Designing an antibody Fv against a bacterial FHA domain-containing protein

Target, from Pseudomonadota: MASLSQLVDSVVVTTFEVDKPEVRVGRRADNDIRIDEISVSGHHALIECVANAYLEGTVDYYITDRSSTNGTFVNDLRISDRQRLNSGDRVRIGWNEFRFVDEDESAMEKTAYILD

Starting Fv: VH: EVQLVESGGGLVQPGGSLRLSCAASGFTISYYSMSWVRQAPGKGLEWVATILSTRDETYYLDSVKGRFTISRDSSKNTLYLQMNSLRAEDTAVYYCAPESEYGASYWGQGTLVTVSS VL: DIQMTQSPSSLSASVGDRVTITCKASQNIENEVAWYQQKPGKAPKTLIYLTSFLHTGVPSRFSGSGSGTDFTLTISSLQPEDFATYFCLQDYDLSETFGQGTKVEIK

Computed backbone of the complex, before any changes:
């Protein structure tokens, strides 16, 4: 289970589920996550869920900028290529701040410690 | 392997109805905004309808609005196009596909609808 | 409705030629253009989306460019398998509009 929670002044105002293989993010209505705000491009970014080749039953999350005008940022760094998302990462889409949470990543980390 | 298979086409008289189906395997229809696109014999492509993945909002070509209804059934992994009040100009091969901005870009082989007296 | 005017309607070319196909939109559509390839009797295949992004498995000889109202599909060195009809599509407003198509034929 993963989510992208929008932050305004460090307060979560909206939470979006990231629960399918491809999640389109942008201003236009046909995006899976619609951010109707002028700094966001029509089709701004894509979030992908990819099956983990090493840990059966787990997925990795990636984000790609779709040539947006104002950029996509992960932990304050503008991304230029496909970027892996980790639980707790801060994502900025134009002027809009989000926190990415992957509950399965947290559970997987606990399981990995137990098996070691 | 991903497959989209359209069915339900056939010969129908003007004013008749047909229901097209697009059955998916290896591909979960409800995860994607899905479209119907048609092509009259010897003609170009024409978008017909779209259903969004998250809000069940629907959009239609003006000439089919009020006559056609796009829908999906997640339990059957199937997209539908209910076509009522069919006209000769609706004669075409009908394709289903996810919207082009997805990385997943799969098209079925199409199903022929012929509207003729 | 946003009109997409594709040109040329057909062209003849030889293997190895550089081919350019254009689409003009009746209004500014930012970068919301896709390009499709269709061979006779086959379903369309997506080549490019958002003006310049190549779809998975599409050869690098295909490229897209443009912005606003003018968009271009380029095939840098035409191959035998590239003889087909090509369509542009706008996805800017809540409806979609295809160009009328460009048939690329062997000279």
């Amino acid at each position: 289970m993963a989510s992208l929670s929008q932050l305004v002044d460090s307060v979560v105002v909206t939470t979006f589920e990231v629960d399918k293989p491809e999640v389109r993010v942008g201003r236009r209505a046909d995006n899976d996550i619609r951010i109707d705000e002028i700094s966001v491009s029509g089709h701004h970014a894509l979030i992908e869920c990819v099956a983990n080749a090493y840990l059966e039953g787990t997925v990795d999350y990636y984000i790609t900028d779709r040539s947006s005008t104002n950029g996509t940022f992960v932990n304050d760094l503008r991304i230029s290529d496909r970027q892996r998302l980790n639980s707790g990462d801060r994502v900025r889409i134009g002027w809009n701040e989000f926190r990415f949470v992957d509950e399965d990543e947290s559970a997987m980390e606990k399981t990995a410690y137990i098996l070691d | 392997e991903v497959q989209l298979v359209e069915s339900g086409g056939g010969l129908v008289q003007p004013g008749g109805s047909l229901r097209l189906s697009c059955a998916a395997s290896g591909f979960t229809i409800s995860y994607y905004s899905m479209s119907w696109v048609r092509q009259a014999p010897g003609k170009g492509l024409e978008w017909v309808a779209t259903i969004l993945s998250t809000r069940d909002e629907t959009y239609y070509l003006d000439s089919v609005k009020g006559r056609f209804t796009i829908s999906r059934d997640s339990s059957k992994n199937t997209l539908y196009l209910q076509m009522n009040s069919l006209r000769a100009e609706d004669t075409a091969v009908y394709y289903c596909a996810p919207e082009s901005e997805y990385g997943a870009s799969y098209w079925g082989q199409g199903t022929l609808v012929t509207v003729s007296s | 409705d946003i009109q997409m005017t594709q040109s040329p309607s057909s062209l003849s070319a030889s293997v190895g030629d550089r081919v350019t196909i254009t689409c003009k939109a009746s209004q500014n559509i930012e970068n919301e253009v896709a390009w499709y390839q269709q061979k006779p009797g086959k379903a369309p295949k997506t080549l490019i989306y958002l003006t310049s992004f190549l779809h998975t498995g599409v050869p690098s000889r295909f490229s897209g460019s443009g912005s606003g109202t003018d968009f271009t599909l380029t095939i840098s060195s035409l191959q035998p398998e590239d003889f087909a009809t090509y369509f542009c599509l706008q996805d800017y407003d809540l409806s979609e509009t295809f160009g009328q198509g460009t048939k690329v034929e062997i000279k």

The starting design sits on a strongly charged patch of the target. VH covers K20, P21, E22, R24, D30 and D32, while VL reaches R27, R28, H43 and R66. Fv residues are marked VH or VL and numbered sequentially along each chain; residues without a chain label are the target's. All structures and binding outcomes here are computational estimates, and none has been measured. Each trial makes one or more swaps in the template, the best design up to that point, and is compared with it.

If the starting design is edited by VL E32D, it is predicted to bind about as strongly. The glutamate in CDR-L1 hydrogen bonds to H43 and lies against it. Aspartate, one carbon shorter, keeps the bond but gives up the packing, which seems to matter little here. The template is unchanged.

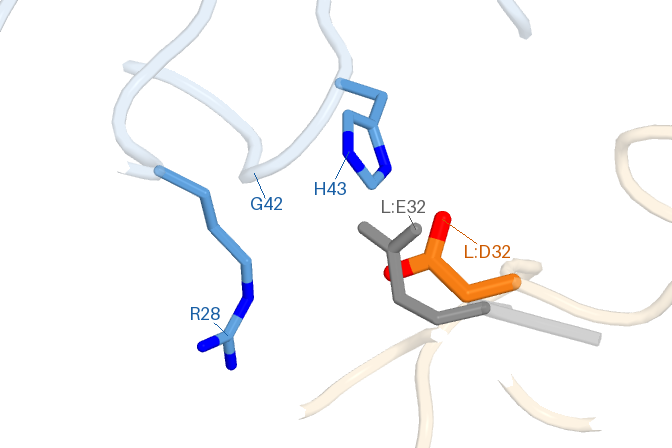
VL E32D beside target R28, G42 and H43, with the old side chain in gray, the new one in orange and target residues in blue. The close-ups each come from a single predicted structure, whose polar contacts are dashed; the text counts only contacts that most of the models share.

Predicted affinity for the VH Y31D + VH E101Y + VL L50Y variant goes up. In CDR-H3, VH E101 forms a salt bridge with R24 but also lies near the like charge of D30. Tyrosine trades both for packing against L46 and R66 and a backbone hydrogen bond to E22. VL Y50 hydrogen bonds to the backbone of R66, where leucine only rested against H43 and R66, and VH D31 keeps the contact with P21 while letting go of K20. Nearby, VH S100 gains a hydrogen bond to E22, and VH T54 bonds to K20 and D32. Less repulsion near D30 and new polar contacts plausibly help, though no single swap can take the credit. All three enter the template.

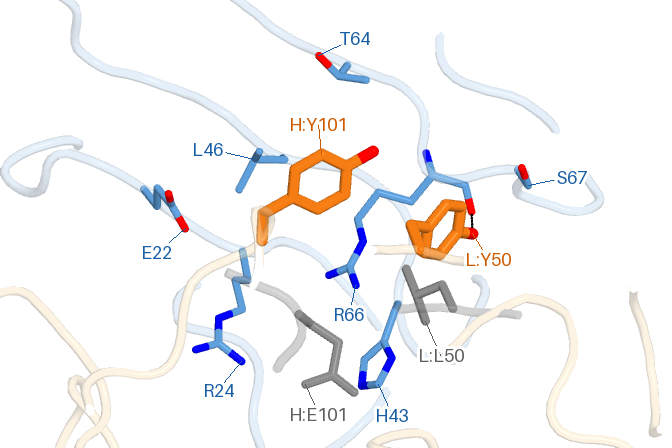
VH E101Y and VL L50Y among target E22, R24, H43, L46, R66 and S67.

Here VL L94I is examined, and modelled binding is enhanced by it. Leucine in CDR-L3 packs against D30, whereas isoleucine only grazes it in this model. Its neighbor VL Y92, however, gains a hydrogen bond and packing with R28. The branch close to the backbone may settle the loop differently, but the contacts do not establish a cause. The swap is kept.

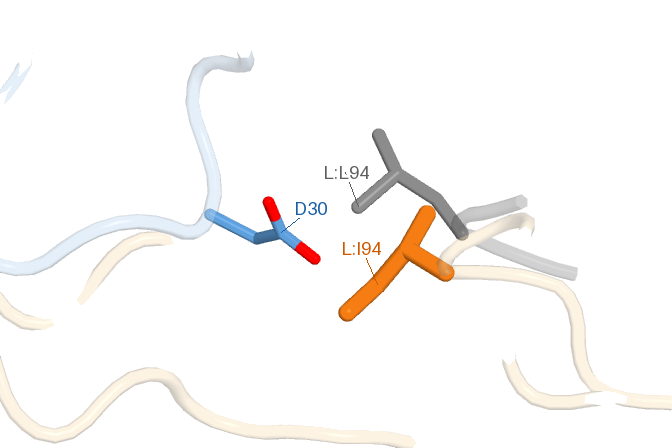
VL L94I next to target D30.

Following VH Y59M + VL Y50F + VL I94R, predicted binding is greatly reduced. VL R94 lies against D30 and hydrogen bonds to its backbone, but brings a positive charge close to R24. VL F50 still rests on R66, yet has no hydroxyl to bond to its backbone, and VH M59 loses the tyrosine's faint touch on A29. Hydrogen bonds from VH S33 to R24 and from VL Y92 to R28 also disappear. Charge repulsion and lost polar contacts are both reasonable suspects, and the trial cannot separate them. None of these swaps is kept.

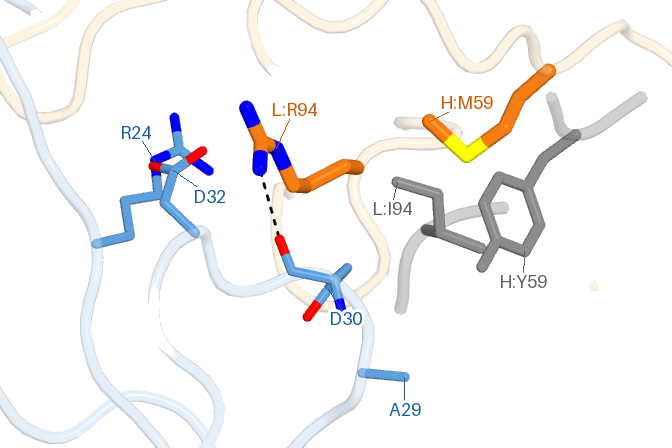
VL I94R and VH Y59M near target R24, A29, D30 and D32.

With VH A104M introduced, the computed affinity rises. Neither the alanine nor the methionine makes a lasting contact with the target in this template, and the only addition is that VL Y50 now packs against S67. The larger side chain may brace CDR-H3 within the Fv, an indirect effect that the contacts cannot confirm. VH M104 joins the template.

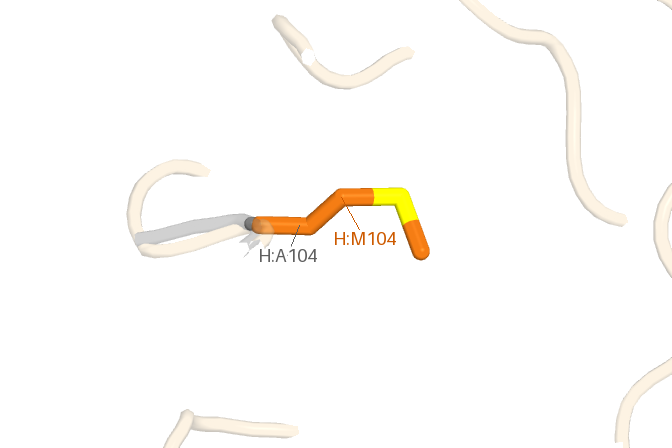
VH A104M, with no target residue near enough to draw.

On the matter of VH E99S, predicted binding suffers. The glutamate has by now lost its starting salt bridge to R24, and neither it nor serine holds the target steadily. Only the packing of VH S53 against K20 goes missing, so the drop is poorly explained; the glutamate may help shape CDR-H3. It stays in the template.

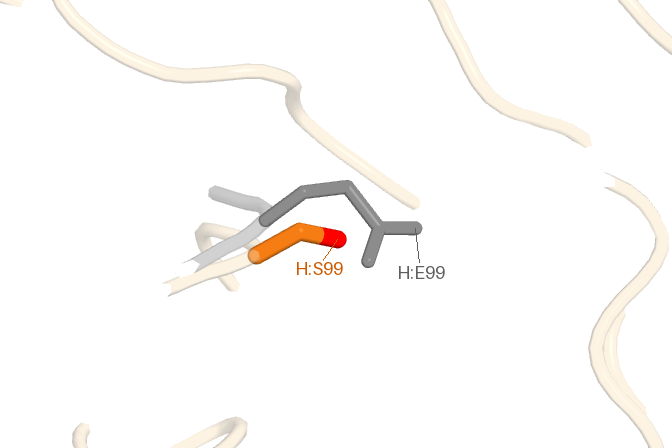
VH E99S, with no target residue in drawing range.

If the template is edited by VH S100L, it is expected to bind far less strongly. The serine hydroxyl hydrogen bonds to E22, a bond that the bulkier, nonpolar leucine side chain cannot make. No reliable pose emerges for the variant, so its contacts cannot be described, but the result suggests a need for a small polar residue here. Serine is retained.

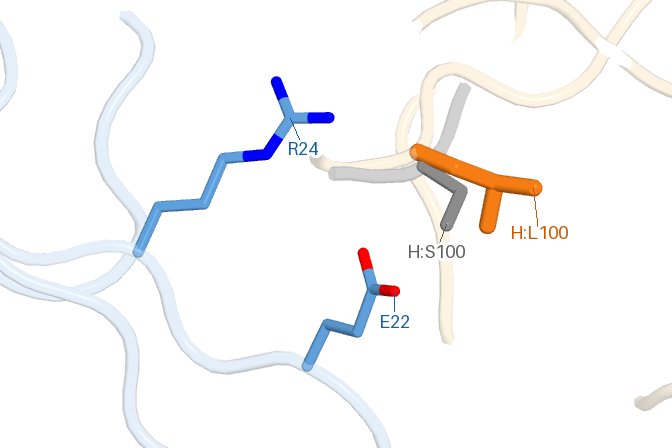
VH S100L with target E22 and R24.

Predicted affinity for the VH Y102K variant goes down sharply. In the template this tyrosine lies against E48 and hydrogen bonds to it. Lysine might seem a natural partner for a glutamate, but it finds no stable contact. VH Y101 also leaves R66 and packs against E22, VL E32 loses a salt bridge with R66, and VH T54 no longer rests on D32. The ring and hydroxyl apparently provide a fit that a flexible charge cannot, and the swap is dropped.

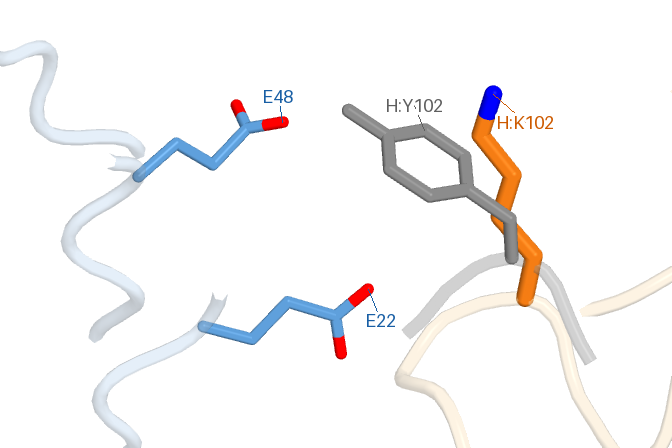
VH Y102K with target E22 and E48.

Here VL Y50E is examined, and computed binding is enhanced by it. The tyrosine in CDR-L2 covers R66 and S67 and hydrogen bonds to the R66 backbone. Glutamate exchanges all of this for a salt bridge with R66, which VL E32 also pairs with. Meeting the arginine's charge appears to be worth more than covering it with a ring. VL E50 passes into the template.

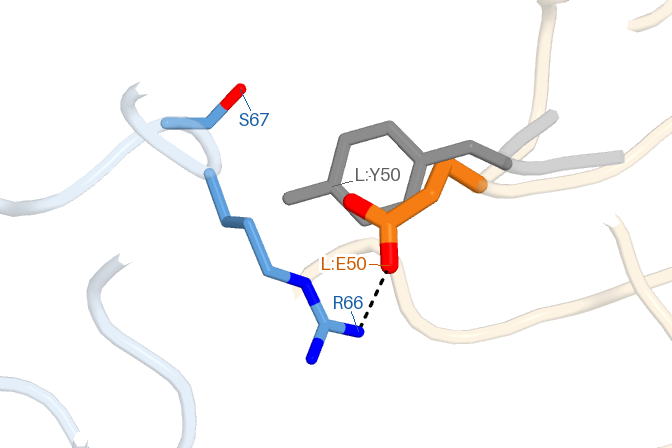
VL Y50E beside target R66 and S67.

Following VH Y32G + VH T54R + VL Y92V, predicted binding is essentially unaltered. Glycine removes the packing of VH Y32 on P21 and E22. VH R54 abandons D32 to lie along K20 and engage D19 through a salt bridge and a hydrogen bond to its backbone. VH S53 likewise moves its hydrogen bond from D32 to K20, and VH D31 comes to rest on K20. VL V92 only brushes R28 and H43, losing the tyrosine's hold on R28. Gains around D19 and K20 may offset the losses, but the separate effects are unknown. The template stands.

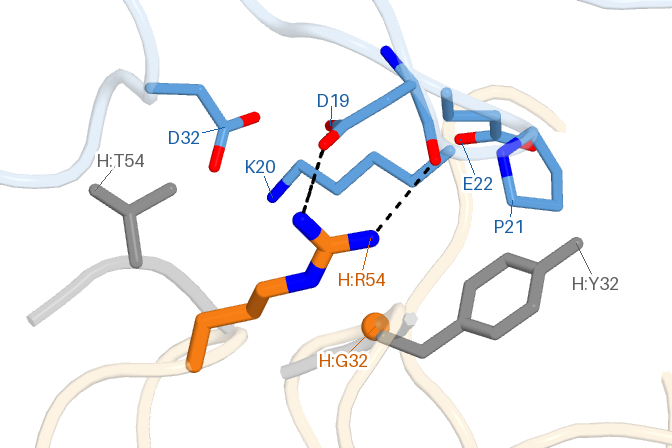
VH T54R and VH Y32G near target D19, K20, P21, E22 and D32.

With VL Y92F introduced, the modelled affinity holds steady. Phenylalanine packs against R28 as tyrosine does, and a hydrogen bond to R28 comes from its backbone. The hydroxyl therefore seems dispensable, but removing it offers no gain and the template keeps tyrosine.

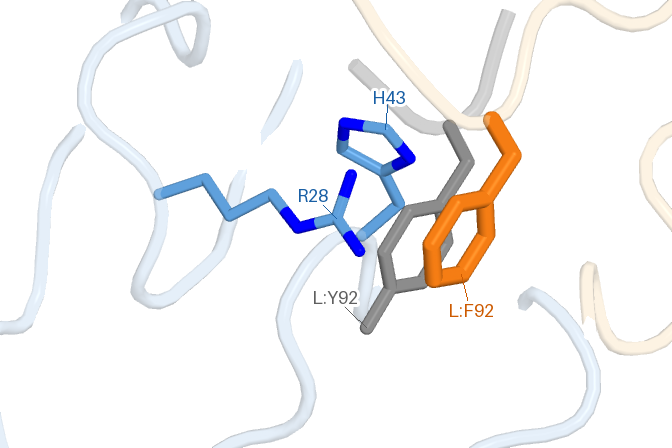
VL Y92F with target R28 and H43.

On the matter of VL N31K, predicted binding is about the same. Asparagine and lysine both barely reach S67, so the added charge probably sits too far out at the rim to matter. The swap is not carried forward.

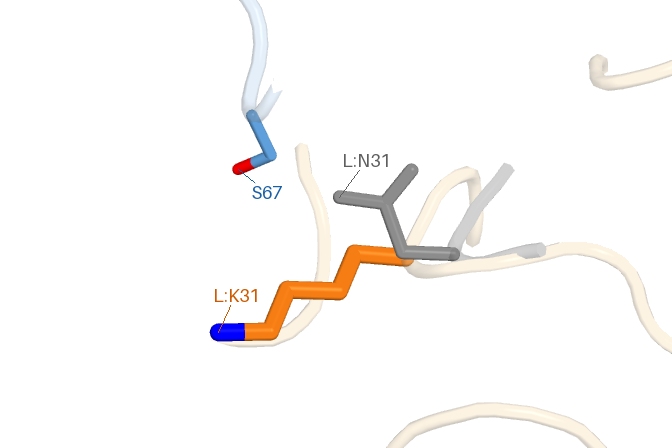
VL N31K near target S67.

If the template is edited by VH Y102W, it is predicted to bind much less strongly. Tryptophan packs against E48 and also E22, but the hydrogen bond to E48 is gone. Since both lysine and tryptophan lose that bond and fare badly, the position seems to need tyrosine's particular shape and hydroxyl placement, with aromatic bulk alone being insufficient. VH Y102 stays.

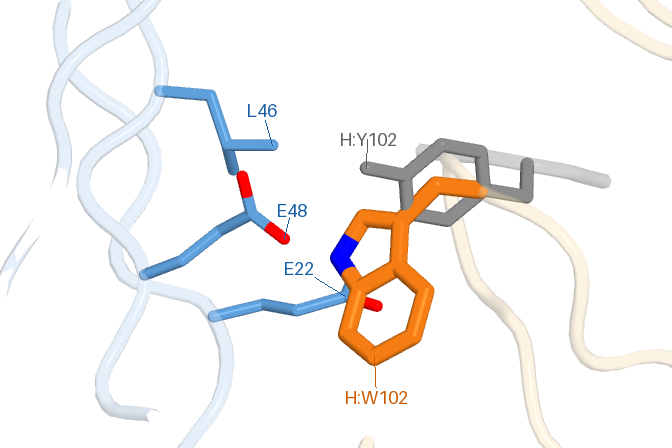
VH Y102W among target E22, L46 and E48.

Predicted affinity for the VL Y92I variant stays about the same. Isoleucine makes only glancing contact with R28 and H43, in place of the tyrosine's packing and hydrogen bond. Together with the phenylalanine result, this suggests that the hold on R28 contributes little, and makes it a doubtful explanation for the earlier gain from VL L94I. The template is unchanged.

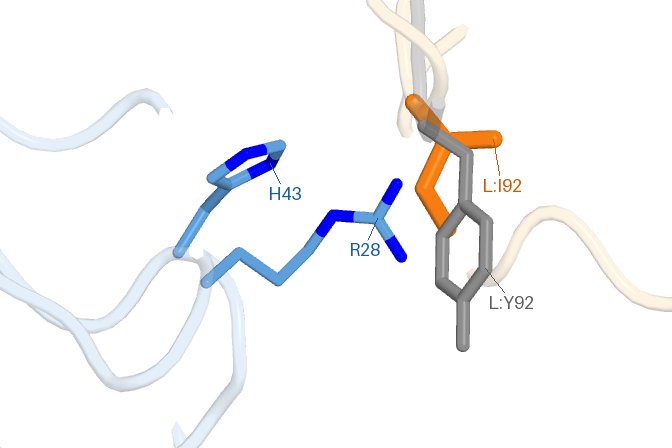
VL Y92I with target R28 and H43.

Here VH S100K is examined, and modelled binding is greatly diminished by it. Despite its opposite charge, lysine does not replace the serine's hydrogen bond to E22 or find another steady partner. The Fv shifts on the target: VH Y32 bonds to E22 but leaves P21, VH S53 and VH T54 lose their respective contacts with K20 and D32, and VH E99 ends up near the like charge of D30. As with leucine, the likely problem is too large a side chain for the space. Serine remains.

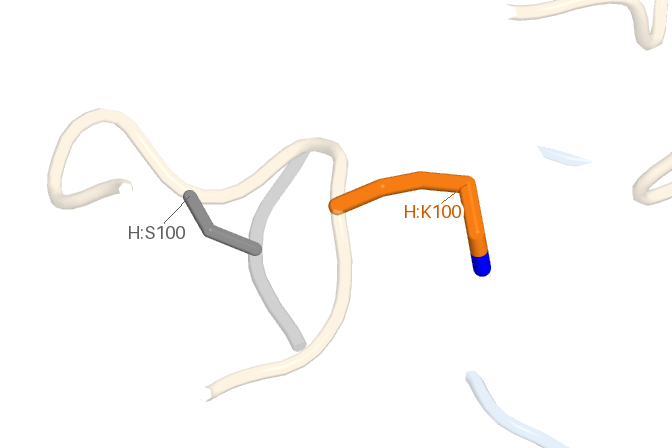
VH S100K, with the old binder overlaid on the new pose and no target residue close enough to draw.

Following VL I94A, predicted binding is largely unaltered. Isoleucine packs against D30 in the current template, while alanine falls short of it, and VH R55 loses a hydrogen bond to the backbone of N31. Neither contact appears essential. The earlier gain at this position may thus owe more to removing leucine than to anything isoleucine touches. The template keeps VL I94.

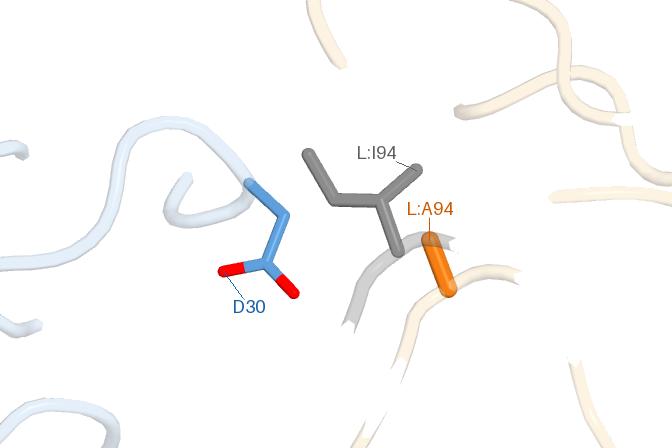
VL I94A next to target D30.

The best design overall is the template left by the VL Y50E trial. Relative to the start it carries VH Y31D + VH E101Y + VH A104M + VL L50E + VL L94I, and it is predicted to bind far better, with a confidently modelled interface.

Final Fv: VH: EVQLVESGGGLVQPGGSLRLSCAASGFTISDYSMSWVRQAPGKGLEWVATILSTRDETYYLDSVKGRFTISRDSSKNTLYLQMNSLRAEDTAVYYCAPESYYGMSYWGQGTLVTVSS VL: DIQMTQSPSSLSASVGDRVTITCKASQNIENEVAWYQQKPGKAPKTLIYETSFLHTGVPSRFSGSGSGTDFTLTISSLQPEDFATYFCLQDYDISETFGQGTKVEIK

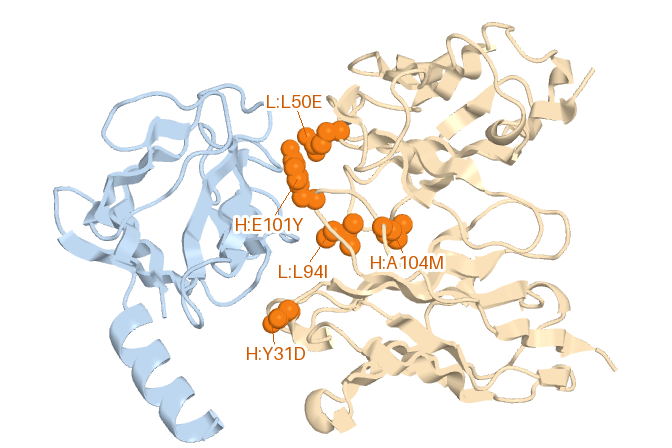
The whole final complex, with the target in pale blue, the Fv in pale orange and side chains that differ from the start as orange spheres.

The predictions favor an interface built around CDR-H3, with a small serine at VH 100 bonding to E22 and a tyrosine at VH 102 bonding to E48. Between them, VH Y101 lies on L46 and R66, although its benefit is only seen alongside other swaps. On the VL side they favor an acid at position 50 to pair with R66, supported by VL E32, which also holds H43. VH E99 and VH M104 are preferred without steady target contacts, perhaps for structural reasons. There is more freedom at the edges: VL 92 accepts tyrosine, phenylalanine or isoleucine, VL 94 isoleucine or alanine, and VL 31 asparagine or lysine.

The predictions argue against large side chains at VH 100, against lysine or tryptophan at VH 102 and, less certainly, against a positive charge at VL 94 near R24. Placing a lysine by one of this target's glutamates is not enough: at E22 and E48, the models favor a well-placed hydroxyl.